# Fitting a helical minibinder to an HPt domain

The target is a protein from a Planctomycetota bacterium that contains an HPt (histidine phosphotransfer) domain. Its binding site is mostly helical, with a hydrophobic patch, a cluster of arginines and several acidic side chains.

Target sequence: MLPTRTQPPPIHSSLASDPELGEMVAQFVAELPSRVAWLQRHLDAGDWESLRRATHRMKGAAGSHGFDGLTPHALRLETLLSEGGARKEITAAFQELVVHCRSVTTAAPD

Starting binder, 66 residues long: PTLIEIIRGWIKAHQDAAEMVREQIEAAGNSANKEEVRDKGMRSLAQIKRNIQRLEARLERQIAAQ

Co-folded model of the target and the binder:
């Protein structure tokens, strides 16, 4: 089902080291699988408006928590949904977003 | 963006997350796992409320420091 992909580099938050905000960054990272599952549910149902709205929220949340590496992928998916892109393109863009969500970390790079 | 703009964006993102959690609870209303989804959702809403309070306090301090 998922295409074979080169593993993207880890995505780090620019805010992870802030004493107060770092805790919330960690909470966002921990909740990311649930957000992906919510997007997947809308994709599976063919509910493009709910998928677009949830993707818009993901883009805003990722940007706010300092994960600029995620926002282009969320933007691409959102744009396809807004412009009426084909299901195949929407699915591919969603899969690309998911792959990058899996690369998100609170740890320092190696 | 300035730190004030970042904190305001976080408050907005948390408000949006609360709306999403309420939608998730509603969507699970008749499902077999509805109690689990509701319990997790309610804990998430409580955490979001605490985070907004922390962010509002941080925003206040940041504005005062200008």
């Amino acid at each position: 089902m998922l295409p074979t992909r080169t593993q993207p580099p880890p995505i780090h938050s620019s805010l992870a080291s802030d004493p107060e905000l770092g805790e919330m960054v960690a909470q966002f990272v921990a909740e990311l699988p649930s957000r992906v599952a919510w997007l997947q549910r809308h994709l599976d149902a063919g509910d493009w408006e709910s998928l677009r709205r949830a993707t818009h929220r993901m883009k805003g949340a990722a940007g706010s928590h300092g994960f600029d590496g995620l926002t282009p992928h969320a933007l691409r998916l959102e744009t396809l949904l807004s412009e009426g892109g084909a299901r195949k393109e929407i699915t591919a863009a969603f899969q690309e977003l998911v792959v990058h969500c899996r690369s998100v970390t609170t740890a320092a790079p190696d | 963006p300035t730190l004030i703009e970042i904190i305001r964006g976080w408050i907005k993102a948390h408000q949006d997350a609360a709306e999403m959690v309420r939608e998730q609870i509603e969507a699970a209303g008749n499902s077999a796992n509805k109690e689990e989804v509701r319990d997790k959702g309610m804990r998430s809403l409580a955490q979001i409320k605490r985070n907004i309070q922390r962010l509002e306090a941080r925003l206040e301090r940041q504005i005062a420091a200008q």

All structures and outcomes here are computational predictions, not assay results. Each variant is built on and compared with the template, the best design so far. Substitutions are always in the binder, and the residues they contact are the target's.

## Charges on the binder's two helices

What happens with leucine in place of Glu23, aspartate in place of Ser44 and phenylalanine in place of Gln47? Glu23 lies against Trp38 and forms salt bridges with the target's Arg53 and Arg57. Ser44 has no steady partner, and Gln47 only grazes Gln27. The predicted effect is negative, and the complex cannot be modelled reliably. Losing the salt bridges is a plausible cause, though the substitutions cannot be separated.

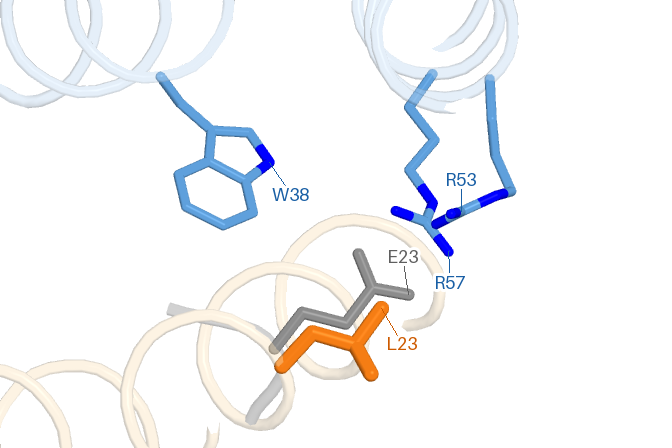
Leucine in place of Glu23, overlaid on the template's pose near Trp38, Arg53 and Arg57, with the old side chain gray, the new one orange and target residues blue. Throughout, dashed lines are the polar contacts of just the one model drawn; some don't hold up in repeat predictions, and the text doesn't count them.

How about lysine in place of both Ile4 and Ile48, neither of which has a lasting target contact? This variant is predicted to bind more tightly and becomes the template. Lys4 stays free, while Lys48 pairs with the target's Glu31. The binder's Met20 also gains contact with Arg57, and its Arg58 with Leu21. The new charge pair is the likeliest explanation, although neither lysine is tested alone.

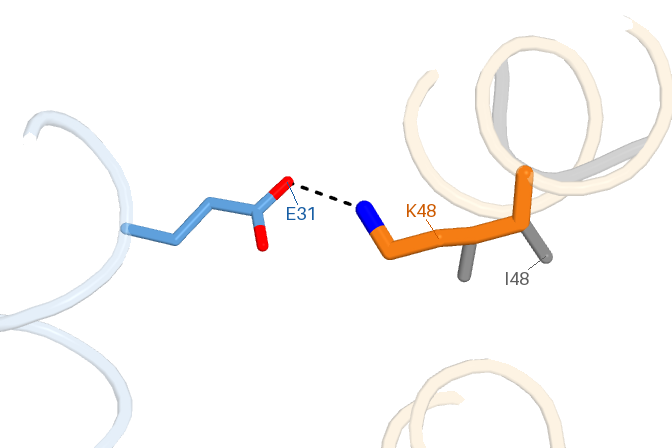
Lysine in place of Ile48, with the target's Glu31.

What follows from asparagine in place of Gly9, alanine in place of Lys48 and serine in place of Arg54? Gly9's backbone hydrogen-bonds to Ser64, Lys48 pairs with Glu31, and Arg54 touches the target's Met24 and pairs with its Glu23. The variant is predicted to bind much more weakly, and its placement is uncertain. Removing two positive charges that face acidic partners may be responsible.

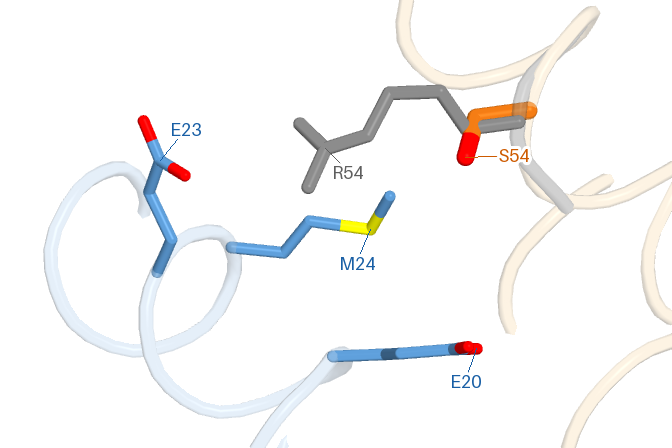
Serine in place of Arg54, with the target's Glu20, Glu23 and Met24.

Consider leucine in place of His14, alanine in place of Asp16 and glutamine in place of Glu23. His14 brushes Met24 and His65, Asp16 rests on Arg57, and Glu23 meets Trp38, Arg53 and Arg57. How does the variant fare? The predicted effect is strongly negative, with no dependable pose. Glutamine keeps glutamate's shape without its charge, so the loss of two acids beside the target's arginines is a reasonable suspect.

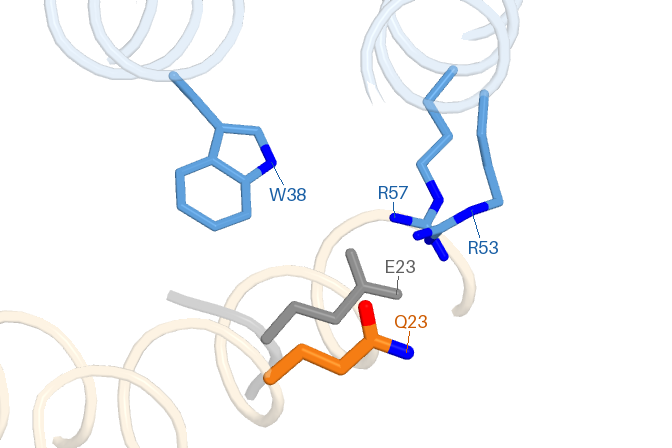
Glutamine in place of Glu23, overlaid on the template's pose near the target's Trp38, Arg53 and Arg57.

## The face toward Arg35, Trp38 and Ala61

Ala13 sits against the target's Ala61, and Gln24 against its Trp38. What comes of aspartate in place of Ala13 and methionine in place of Gln24? Predicted binding is essentially unchanged, so the template stays. Both contacts survive, and Asp13 adds a salt bridge to Arg35. The binder's Asp16 now pairs with Arg57, but its Met20 and Glu23 lose that arginine, and its Gly9 loses Ser64. Gains and losses may simply cancel.

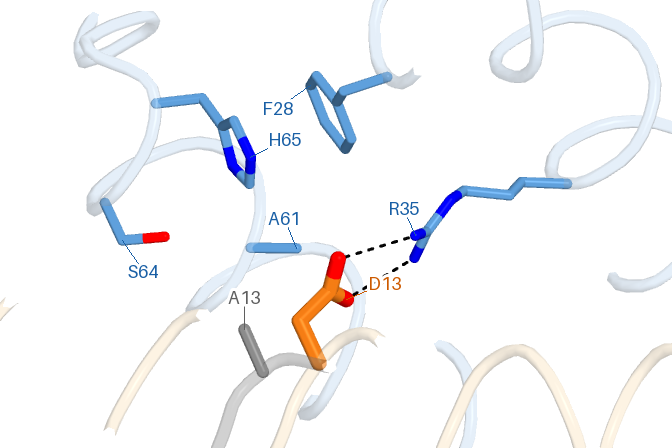
Aspartate in place of Ala13, with the target's Phe28, Arg35, Ala61, Ser64 and His65.

What about leucine in place of Ala13, next to Ala61, and asparagine in place of Ala17, which just reaches Arg35? The pair is predicted to impair binding severely. Leu13 still touches Ala61 and Asn17 hydrogen-bonds to Arg35, but the binder's Gly9, Asp16 and Arg58 each lose a contact. The larger side chains may nudge the helix out of its seat.

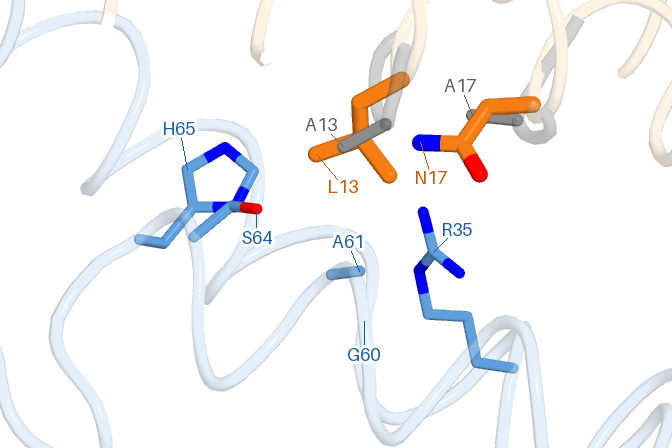
Leucine in place of Ala13 and asparagine in place of Ala17, with the target's Arg35, Gly60, Ala61, Ser64 and His65.

Given Ala17's faint contact with Arg35, what does aspartate in place of Ala17 do alone? It is predicted to impair binding. A salt bridge to Arg35 forms, but Asp17 also lies close to the target's Glu31, and the binder's Lys48 ends up near Arg35. These two like-charge encounters probably outweigh the attraction.

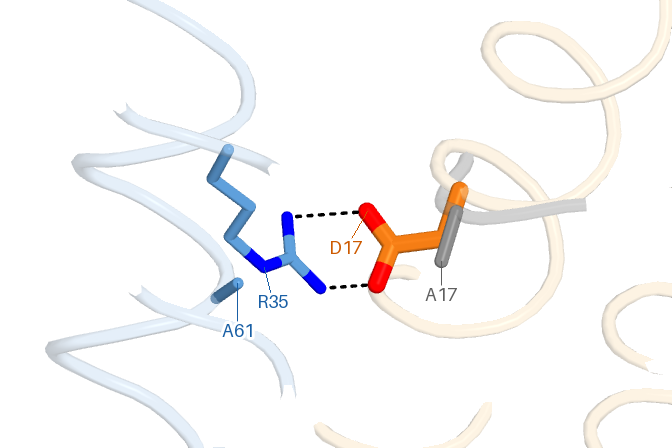
Aspartate in place of Ala17, with the target's Arg35 and Ala61.

Met20, Glu23 and Ala27 all touch the target's Trp38. Met20 also meets Arg35 and Arg57, and Glu23 pairs with Arg53 and Arg57. What results from arginine in place of Met20, glycine in place of Glu23 and valine in place of Ala27? The predicted effect is large and negative. The binder shifts, and none of the new residues holds a steady contact. Adding a positive charge and removing an acid likely suits this arginine-rich surface poorly.

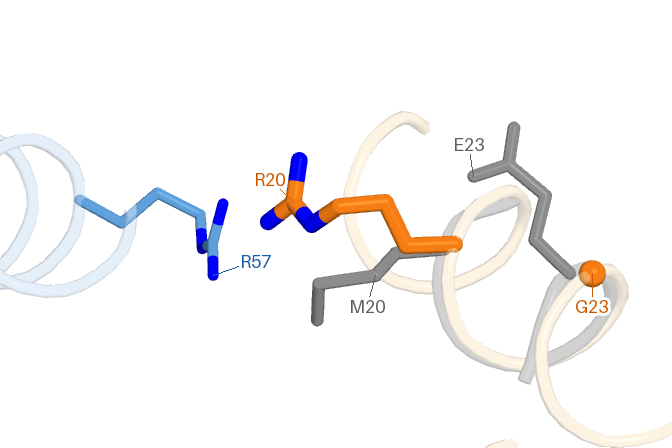
Arginine in place of Met20 and glycine in place of Glu23, with the old binder laid onto the new pose and the target's Arg57 drawn.

Now take asparagine in place of Ala13, the neighbour of Ala61, and phenylalanine in place of Met20, which contacts Arg35, Trp38 and Arg57. Which way does this go? The variant is predicted to bind far more weakly. It has no trustworthy pose, so contacts cannot show which substitution is responsible.

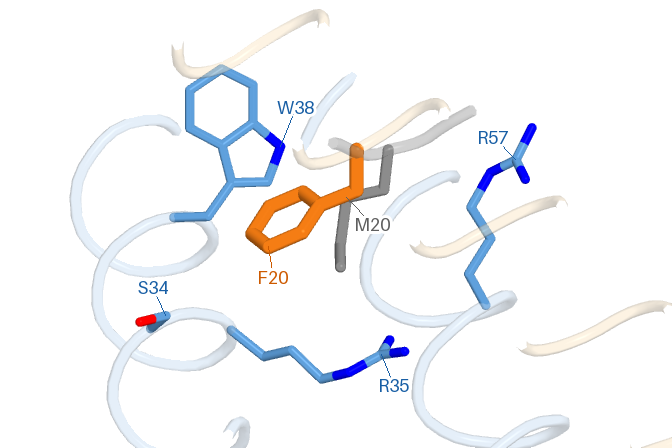
Phenylalanine in place of Met20, with the target's Ser34, Arg35, Trp38 and Arg57.

And phenylalanine in place of Ala17 with tyrosine in place of Met20, where the old residues respectively skim Arg35 and rest on Arg35, Trp38 and Arg57? Here the predicted effect is negative. Phe17 lies against Glu31 and Arg35, while Tyr20 touches Trp38, Ala54 and Arg57 and hydrogen-bonds to His42. The binder's Lys48 again approaches Arg35, and its Arg58 leaves Leu21. Extra contacts may not repay putting bulky rings among charged groups.

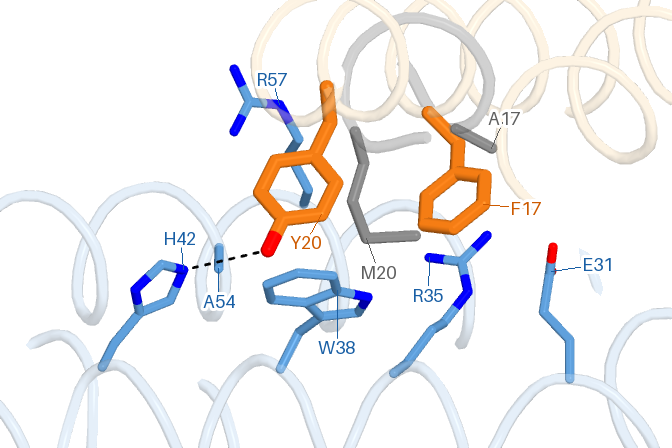
Tyrosine in place of Met20 and phenylalanine in place of Ala17, with the target's Glu31, Arg35, Trp38, His42, Ala54 and Arg57.

How does the binder respond to valine in place of Ala13, glutamate in place of Met20 and arginine in place of Gln47? In the template, Ala13 touches Ala61, Met20 meets Arg35, Trp38 and Arg57, and Gln47 rests on Gln27. The combination is predicted to improve binding, and all three substitutions carry forward. Val13 spans Gly60, Ala61 and Ser64, Glu20 hydrogen-bonds to Trp38 and pairs with Arg57, and Arg47 pairs with Glu31. Better charge matching and fuller packing may both contribute, despite the loss of the binder's Gly9 bond to Ser64.

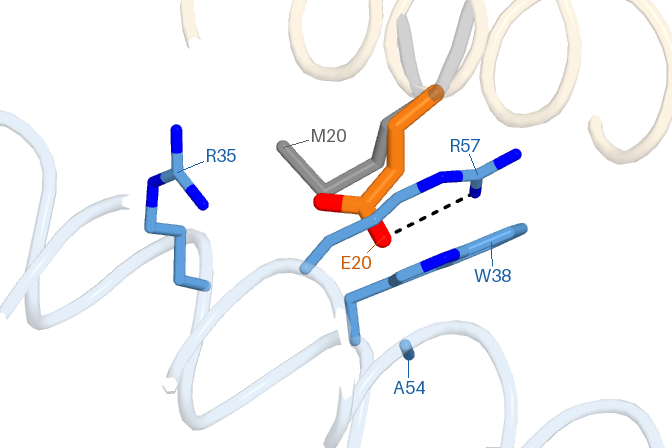
Glutamate in place of Met20, with the target's Arg35, Trp38, Ala54 and Arg57.

## From the Met24 patch across to Arg57

Trp10 nestles among the target's Leu15, Leu21, Met24, Val25, Ser64 and His65, hydrogen-bonding to Ser64's backbone. Asn51 touches Met24 and hydrogen-bonds to Gln27. What happens with phenylalanine in place of Trp10 and arginine in place of Asn51? The variant is predicted to bind more weakly. Phe10 loses Val25 and Ser64. Arg51 keeps Met24 but trades Gln27 for a salt bridge with the target's Glu23, while the binder's Arg47 and Lys48 both release Glu31. Either substitution could account for the decline.

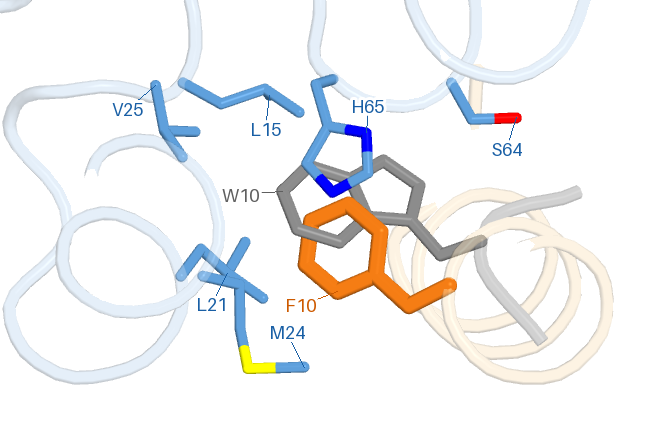
Phenylalanine in place of Trp10, with the target's Leu15, Leu21, Met24, Val25, Ser64 and His65.

What does phenylalanine in place of Glu20 do by itself, where the glutamate bonds to Trp38 and Arg57? It is predicted to impair binding greatly. The ring touches both residues but can supply neither the hydrogen bond nor the salt bridge. This single substitution suggests that the position needs polar chemistry as well as packing.

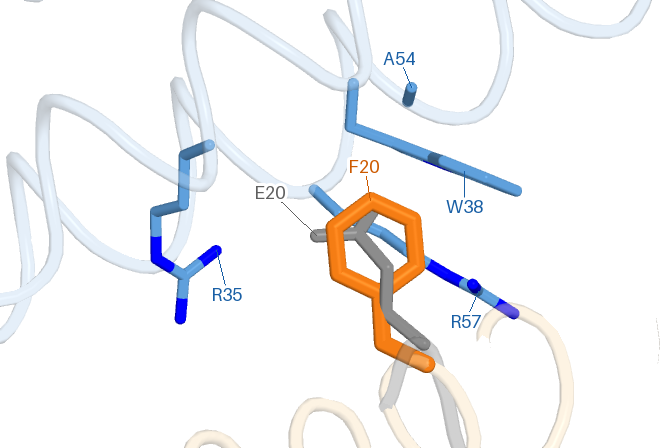
Phenylalanine in place of Glu20, with the target's Arg35, Trp38, Ala54 and Arg57.

What about phenylalanine in place of Trp10 alone, at the spot where tryptophan fills the hydrophobic patch and bonds to Ser64? The predicted effect is strongly positive, and this variant becomes the template. Phe10 keeps Leu15, Leu21, Met24, Ser64 and His65, giving up Val25 and the hydrogen bond, while the binder's Arg47 gains Gln27. The contacts do not explain so large a gain, though the smaller ring may sit more comfortably. The comparison also points to Arg51 as the liability in the earlier pair.

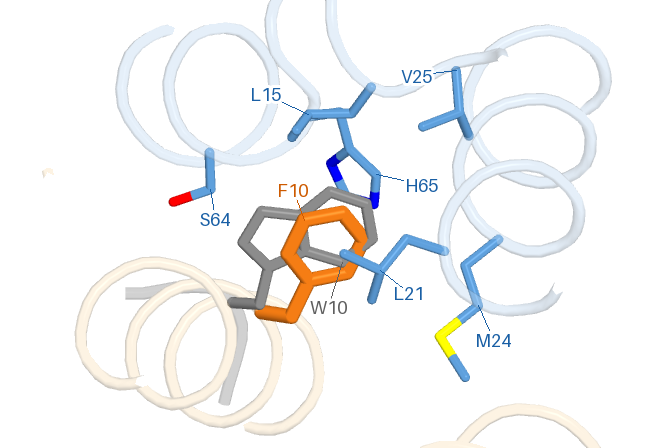
Phenylalanine in place of Trp10, among the target's Leu15, Leu21, Met24, Val25, Ser64 and His65.

## Around the target's Gln27

What is the effect of aspartate in place of Ala17, asparagine in place of Asp39 and isoleucine in place of Asn51? Ala17 grazes Arg35, Asp39 has no steady partner, and Asn51 engages Met24 and Gln27. The variant is predicted to bind much more weakly. Asp17 pairs with Arg35 but again sits near Glu31, Asn39 stays free, and Ile51 scarcely reaches its two neighbours. Repulsion and the missing Gln27 hydrogen bond may both count.

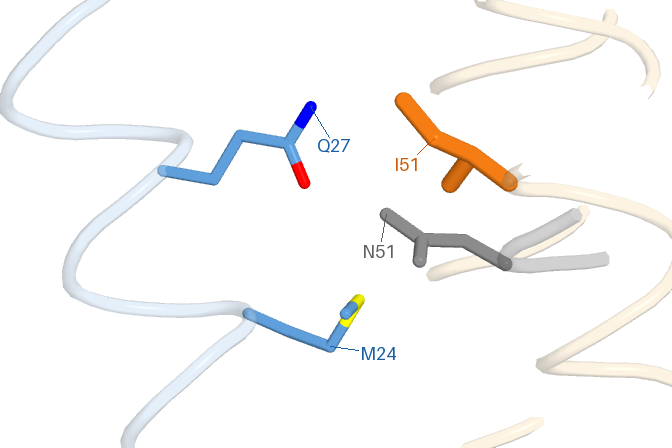
Isoleucine in place of Asn51, with the target's Met24 and Gln27.

Ile6 touches Leu15, Glu20 now engages Arg35 as well as Trp38 and Arg57, and Asn51 meets Met24 and Gln27. What follows from leucine in place of Ile6 and lysine in place of both Glu20 and Asn51? The predicted effect is sharply negative, and no reliable complex emerges. Reversing the charge between two target arginines is the most obvious suspect, though it is not isolated.

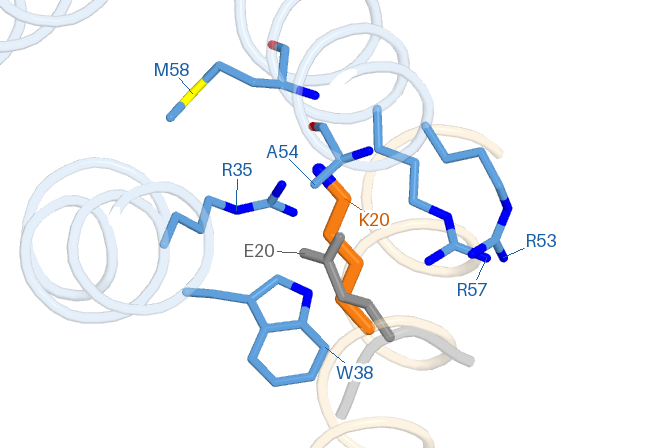
Lysine in place of Glu20, overlaid on the template's pose near the target's Arg35, Trp38, Arg53, Ala54, Arg57 and Met58.

How do aspartate in place of Ala17 and isoleucine in place of Asn51 fare as a pair, with the old residues near Arg35 and against Met24 and Gln27, respectively? They are predicted to impair binding severely, so the Asp39 substitution is not needed for a large loss. Asp17 again lies between attraction to Arg35 and repulsion from Glu31, and the binder's Lys48 nears Arg35. Ile51 only skims Gln27, and the lost hydrogen bond probably adds to the cost.

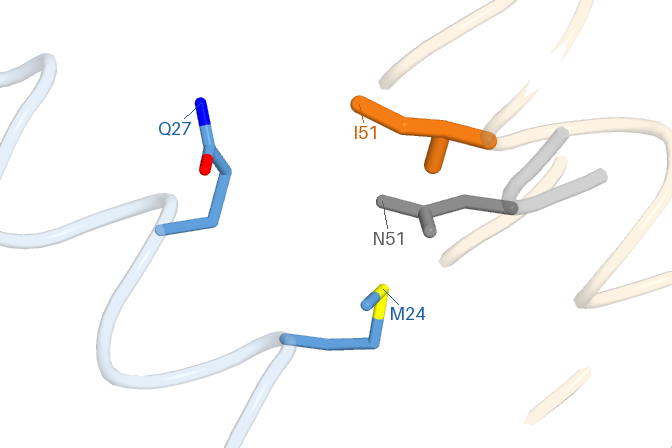
Isoleucine in place of Asn51, beside the target's Met24 and Gln27.

## What this target wants

The best design carries Lys4, Phe10, Val13, Glu20, Arg47 and Lys48. It is predicted to bind far more tightly than the starting binder, with a confidently modelled interface.

Its sequence: PTLKEIIRGFIKVHQDAAEEVREQIEAAGNSANKEEVRDKGMRSLARKKRNIQRLEARLERQIAAQ

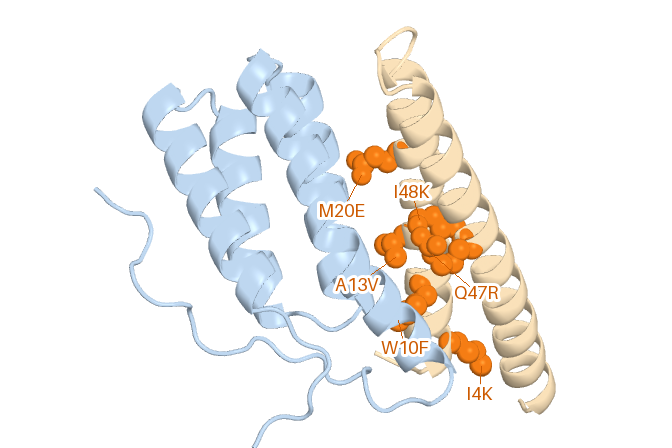
The final complex, with the target pale blue, the binder pale orange and side chains that differ from the start as orange spheres.

On the binder's first helix, the predictions favor phenylalanine over tryptophan at position 10, in the patch around the target's Leu21 and Met24. They suggest a compact residue such as valine at 13, against Ala61 and Ser64. Glutamates at 20 and 23 meet the target's Trp38 and its arginines, with the clearest evidence at 20.

On the second helix, the predictions favor positive side chains at 47 and 48, facing the target's Glu31, and asparagine at 51 for Gln27. The binder's Arg54 and Arg58 complement the target's Asp18, Glu20 and Glu23, although neither is tested alone.

The predictions argue against aromatic or positive residues at binder position 20, losing the acid at 23, and replacing Asn51. They also favor leaving Ala17 small and neutral, since an acid there reaches the target's Arg35 only by approaching its Glu31.